# Mutating a nanobody against an ApbE family lipoprotein

The target is a bacterial lipoprotein of the ApbE family. The site considered here combines β-strands with neighbouring loops, mixing nonpolar and charged side chains.

Target sequence: MPAEHRDAARRYRAGLAARKGEATFQVVVGESDLLITATSDLSSVAGGAVRALRGQITSYAALHPDFLDSLSPLPPAPGAPEIVRRMCAAAAAVDVGPMAAVAGAVAMMTAEALSSLSTELLVENGGDLYCISTKERTIGLLADPAQGIALGVRVAADEFPVSFCSSSGRIGHSLSFGRGDLVAVRAGDACLADAAATALANRLGTSRDLTRVTDQAMAWEGIGIEGVFAQLGEKMAVWGRMELTAAALD

Starting nanobody: QVQLVESGGGLVQPGGSLRLSCAASGFTGGFLYMTWVRQAPGKGPEWIAVITSDGDTARTDSTKGRFTISRDNAKNTLYLQMTSLKPEDTALYYCAKLVPESPGLLSWYRGPGTQVTVSS

All structures and outcomes here are computed predictions, and none has been checked by experiment. Numbering runs sequentially along each chain, without an antibody scheme. Every mutation is in the nanobody, and each mutant is built from and compared with the baseline, the best design so far.

## E101D and W108L

In CDR3, E101 forms a salt bridge with target K235, while W108 touches target F177 and E234 and shares a backbone hydrogen bond with the latter. What happens when E101D and W108L shrink both?

The mutant scores above the start and becomes the baseline. The nanobody shifts: D101 only grazes K235, and L108 trades F177 for target I149 while keeping its E234 contacts. Leucine may allow a better fit, though this pair cannot separate the two effects.

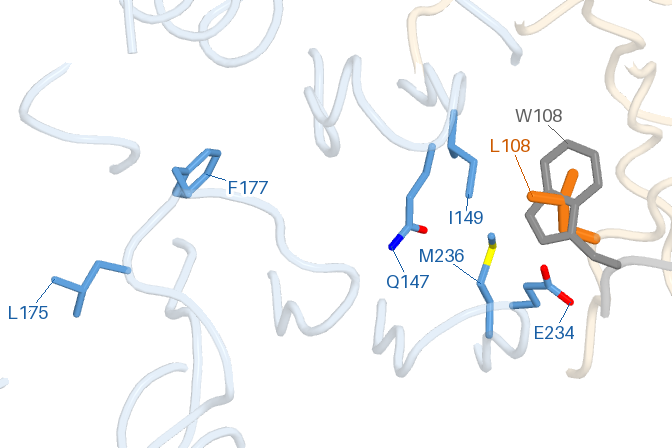
W108L near target I149, F177 and E234, with the old side chain gray, the new one orange and target residues blue. Dashes in these pictures mark polar contacts in a single prediction; the description keeps to bonds found in a majority of the models.

## L105K and L106F

Also in CDR3, L105 rests against target A237, and L106 meets target M236 through both its side chain and a backbone hydrogen bond. How do L105K and L106F fare?

They are predicted to be very harmful and are dropped. No reliable placement of the nanobody emerges. Charge at a nonpolar contact, or a bulky ring beside paired backbones, could be responsible.

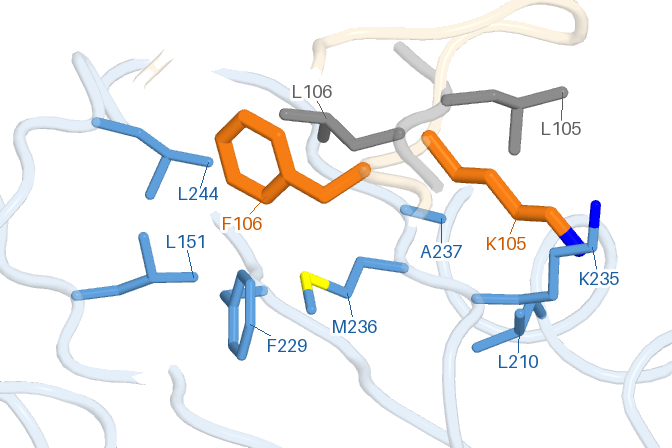
L105K and L106F laid onto the earlier design's pose, near target M236, A237 and L244.

## S107T

S107 in CDR3 hydrogen-bonds to target K235. Does the methyl group added by S107T matter?

It is expected to help, and S107T joins the baseline. T107 keeps the hydrogen bond and also nestles against K235, although nanobody Y33 and T52 loosen from target A246. The added packing probably contributes, as may threonine's preference for an extended backbone.

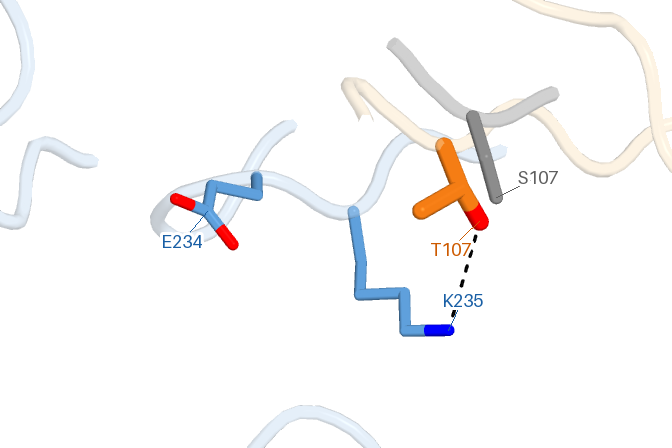
S107T beside target E234 and K235.

## T52S and L106Q

T52 in CDR2 brushes target A246. L106, backbone-bonded to target M236, now lies among the side chains of M236, V238 and L244. What follows from T52S with L106Q?

This mutant scores far below the baseline and is set aside. Its position on the target is too uncertain to read contacts. A polar amide in a hydrophobic patch is the likelier cause, but T52S may contribute.

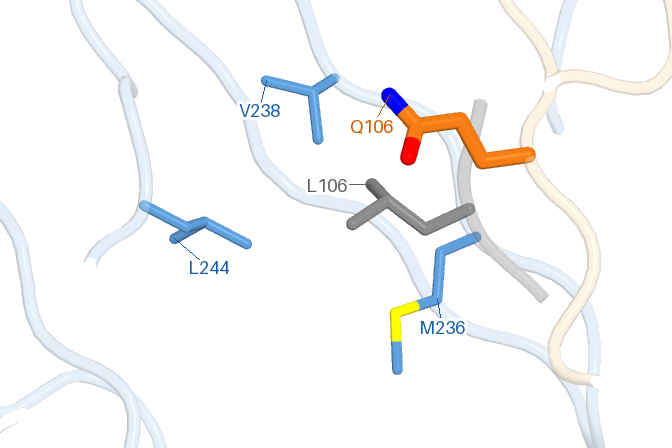
L106Q among target M236, V238 and L244.

## L108Y

L108 touches target E234 and bonds to its backbone. How does L108Y compare?

Tyrosine is predicted to bind worse, so leucine stays. Y108 keeps the E234 contacts and reaches target F177, and framework W47 gains a hydrogen bond to the backbone of target Q147. However, nanobody L105 loses target T211, suggesting that accommodating the ring disturbs CDR3.

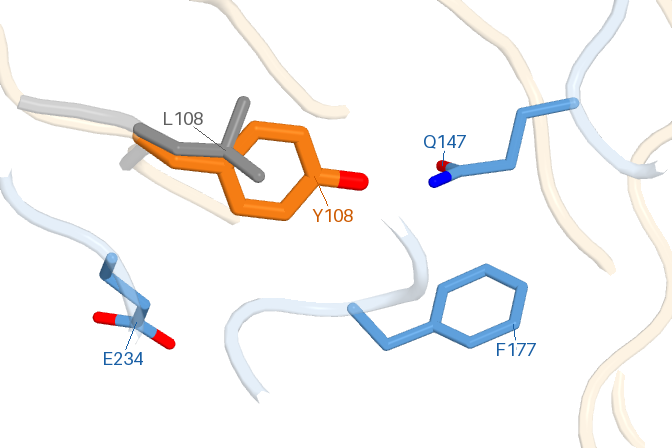
L108Y near target Q147, F177 and E234.

## L32Y and Y33P

In CDR1, L32 contacts target L244, and Y33 lies against target I149 and L151. What do L32Y and Y33P do together?

By the model, they make binding much less likely, and neither is kept. The nanobody moves, with Y32 still at L244 and P33 against target L151 and A246. Proline may distort the backbone, or the larger residue at 32 may force the move.

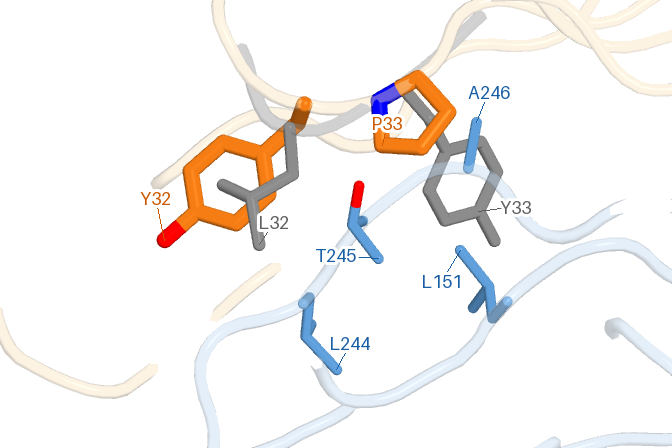
L32Y and Y33P near target L151, L244 and A246, with the old binder laid onto the new pose.

## G104L and L105Y

G104 in CDR3 makes a backbone hydrogen bond with target V238, while L105 touches target T211 and A237. What is the effect of enlarging both through G104L and L105Y?

The pair is expected to hurt badly, leaving the baseline unchanged. The model finds no dependable arrangement for the complex. Glycine permits close approaches and backbone angles that leucine resists, which may matter here, though tyrosine could also crowd the site.

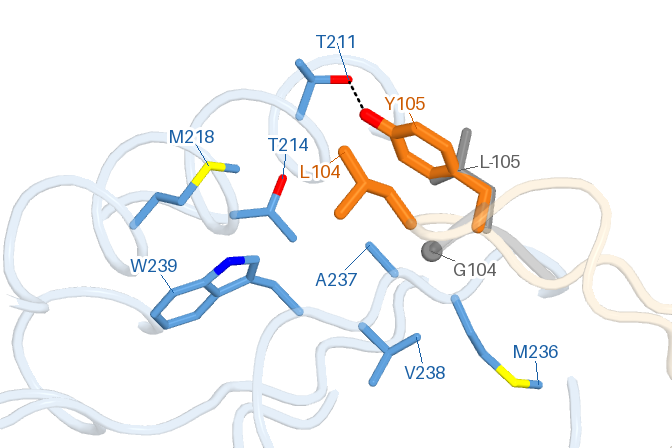
G104L and L105Y near target T211, A237 and V238.

## L98F and L108I

L98 in CDR3 sits against target L151 and M236, and L108 holds its backbone bond to target E234. Both stay hydrophobic with L98F and L108I, so what is the result?

The mutant scores far below the baseline and is discarded. F98 keeps the same partners, but I108 touches target F177 and loses E234. Nanobody T107 also releases target K235, and L105 leaves target T211. Either isoleucine's branch near the backbone or the bulk of F98 may pry CDR3 away.

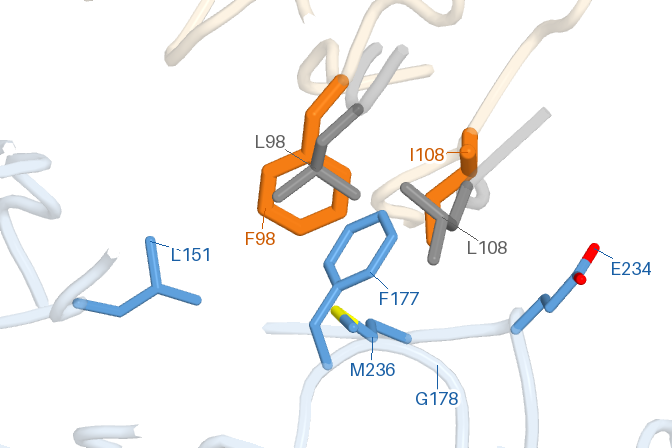
L98F and L108I near target L151, F177, E234 and M236.

## L108F

L108F places a ring with no hydroxyl where leucine meets target E234. Which way does the prediction go?

Phenylalanine is predicted to be harmful and is not adopted. As with tyrosine, the E234 contacts survive and nanobody W47 bonds to target Q147, while L105 loses target T211. The shared pattern implicates the ring more than tyrosine's hydroxyl.

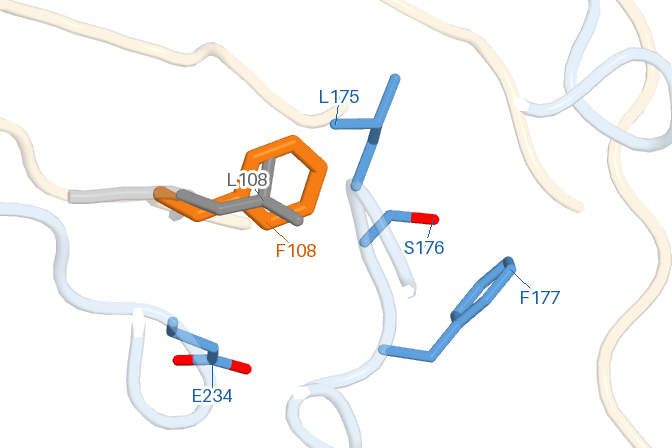
L108F near target L175, F177 and E234.

## Y33L and D56E

Y33 leans on target I149 and L151, whereas D56 in CDR2 has no consistent partner. What comes of combining Y33L and D56E?

The mutant is predicted to bind better, and both mutations enter the baseline. In a shifted pose, L33 only skims target L151 and A246, and E56 forms a salt bridge with target R154. Glutamate's longer reach and leucine's smaller size may suit this placement, but neither can take sole credit.

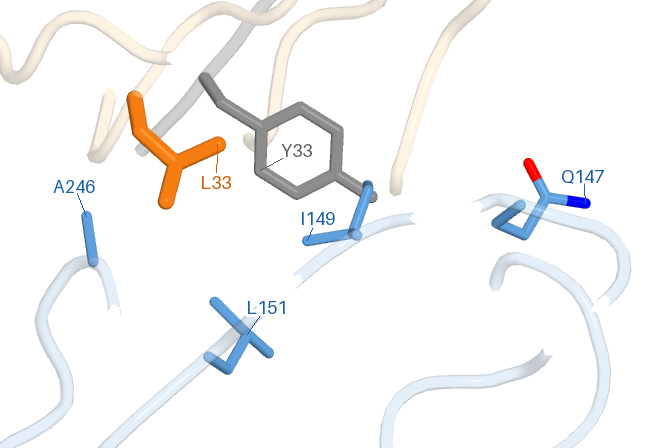
Y33L near target I149, L151 and A246.

## L108W

L108 now touches target I149 as well as its backbone partner, E234. What happens when L108W restores the starting residue?

Tryptophan is expected to hurt greatly, so leucine remains. W108 keeps E234 but exchanges I149 for target M236, the nanobody shifts, and framework P45 loses target A146. This is the third aromatic residue to trail leucine as a single mutation, suggesting that rings fit this position poorly.

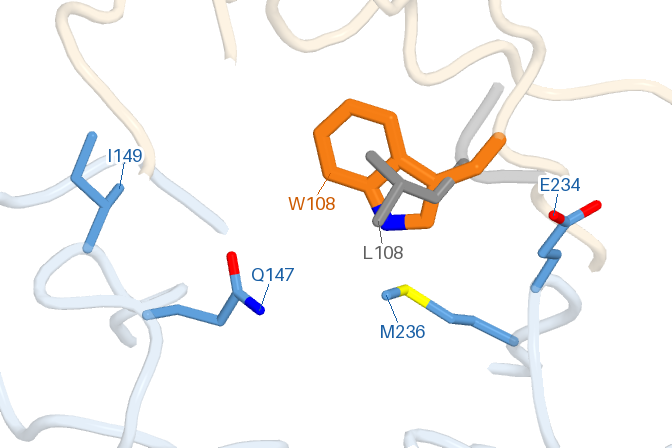
L108W near target I149, E234 and M236.

## L32I and S102A

L32 contacts target L244, and S102 in CDR3 makes no lasting contact. Do L32I and S102A change the outlook?

They are predicted to be harmless but bring no gain, and the baseline stands. I32 still reaches L244, and A102 remains free of the target. A similar hydrophobic side chain apparently serves at 32.

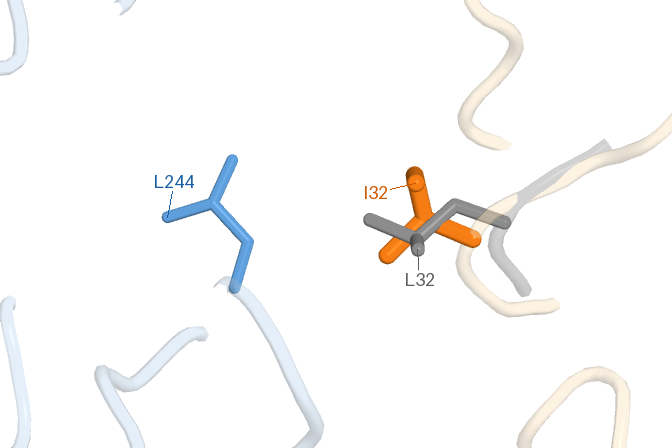
L32I beside target L244.

## L33Y and T107Q

L33 lightly touches target L151 and A246, while T107 lies against target K235 and hydrogen-bonds to it. How does a mutant with L33Y and T107Q perform?

It is predicted to bind much worse and is not kept. Y33 contacts L151 and A246 more fully, but Q107 touches K235 without the hydrogen bond. Nanobody E56 loses its bridge to target R154, and L98 loses target L151. Glutamine may be too long to reproduce threonine's bond, though both mutations could matter.

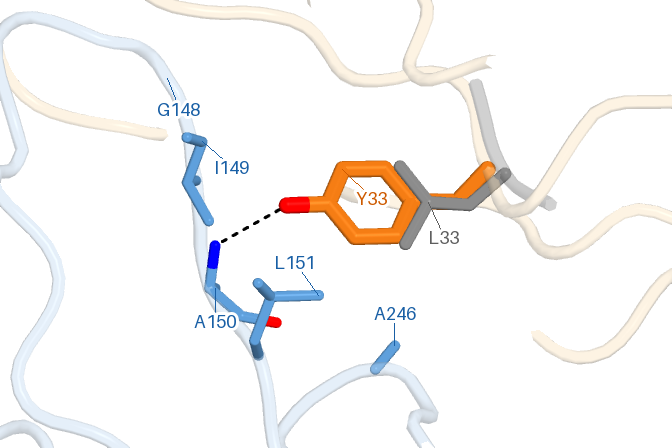
L33Y near target I149, L151 and A246.

## A58K

A58 in CDR2 makes only glancing contact with target A247 and L249. What does the long, charged side chain of A58K do?

The mutant scores about level with the baseline, which keeps alanine. K58 hydrogen-bonds to the backbone of target A246, and nanobody R110 to that of target A146, but the bridge from E56 to target R154 disappears. The gains and loss may cancel.

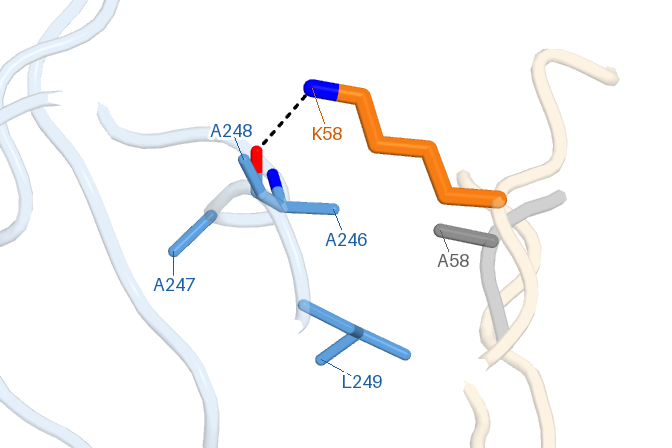
A58K near target A246, A247 and L249.

## L106Y and L108K

L106 and L108 touch and backbone-bond to target M236 and E234 respectively, and L108 also meets target I149. How do L106Y and L108K affect this stretch?

Binding becomes far less likely by the model, and both leucines stay. The backbone bonds persist in a shifted pose, Y106 adds target V238, and K108 and D101 form salt bridges with target E234 and K235. Yet K108 loses I149, and T107 no longer fits closely against K235. Charge pairs must compete with water and may not repay the lost nonpolar contact.

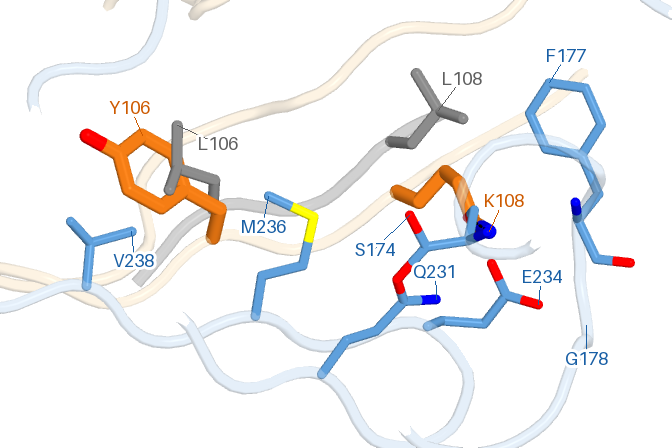
L106Y and L108K near target E234, M236 and V238.

## L33Y and P100E

L33 grazes target L151 and A246, and P100 in CDR3 has no stable partner. Where do L33Y and P100E lead?

Predicted binding is essentially unchanged, so the baseline is retained. Y33 contacts target I149, L151 and A246, E100 finds no partner, and the bridge from E56 to target R154 is lost. Packing may compensate for that loss. Unless P100E masks a cost, tyrosine is acceptable at 33, which points to T107Q as the likelier problem in the earlier pair.

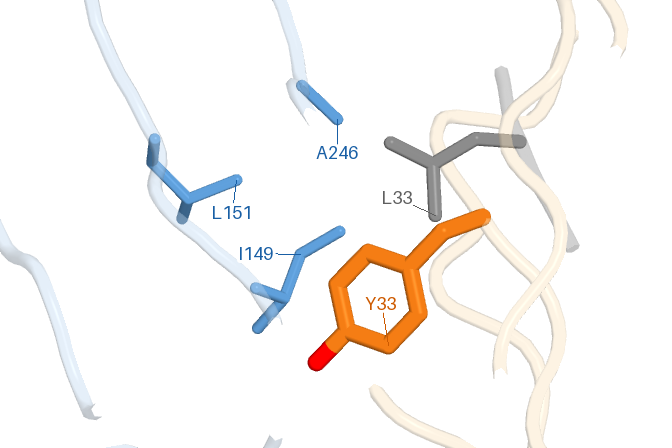
L33Y beside target I149, L151 and A246.

## The resulting design

The best design carries Y33L, D56E, E101D, S107T and W108L. It scores far above the start, although confidence in its predicted interface is only moderate.

Final nanobody: QVQLVESGGGLVQPGGSLRLSCAASGFTGGFLLMTWVRQAPGKGPEWIAVITSDGETARTDSTKGRFTISRDNAKNTLYLQMTSLKPEDTALYYCAKLVPDSPGLLTLYRGPGTQVTVSS

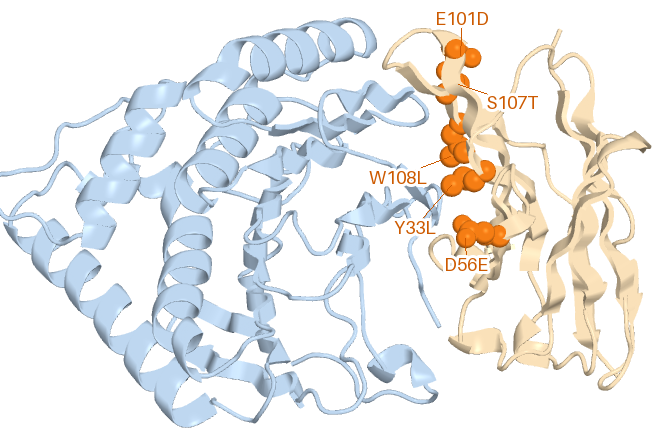
The whole final complex, with the target pale blue, the nanobody pale orange and side chains that differ from the start as orange spheres.

## What this target wants from a binder

The predictions favor a CDR3 that runs alongside the target's chain, with nanobody positions 104, 106 and 108 forming backbone hydrogen bonds to target V238, M236 and E234. Single mutations support threonine over serine at 107, against target K235, and leucine over aromatic residues at 108. Glycine at 104 and leucines at 98, 105 and 106 also appear preferred, though each is changed only in pairs.

Around this core, the modelled interface uses an aliphatic residue at 32 against target L244, and framework V37, P45 and W47 against the target loop from A146 to A150. Nanobody E56 and D61 pair with target R154 and R11, although the E56 bridge appears exchangeable for other contacts. Positions 58, 100 and 102 seem tolerant, and 33 appears to accept leucine or tyrosine.

The predictions argue against rings at 108 and, less directly, against bulkier or polar replacements at 104 to 106, glutamine at 107, and the pairs L32Y with Y33P, L98F with L108I, and L106Y with L108K. They favor preserving the close fit of CDR3 over adding contacts at its expense.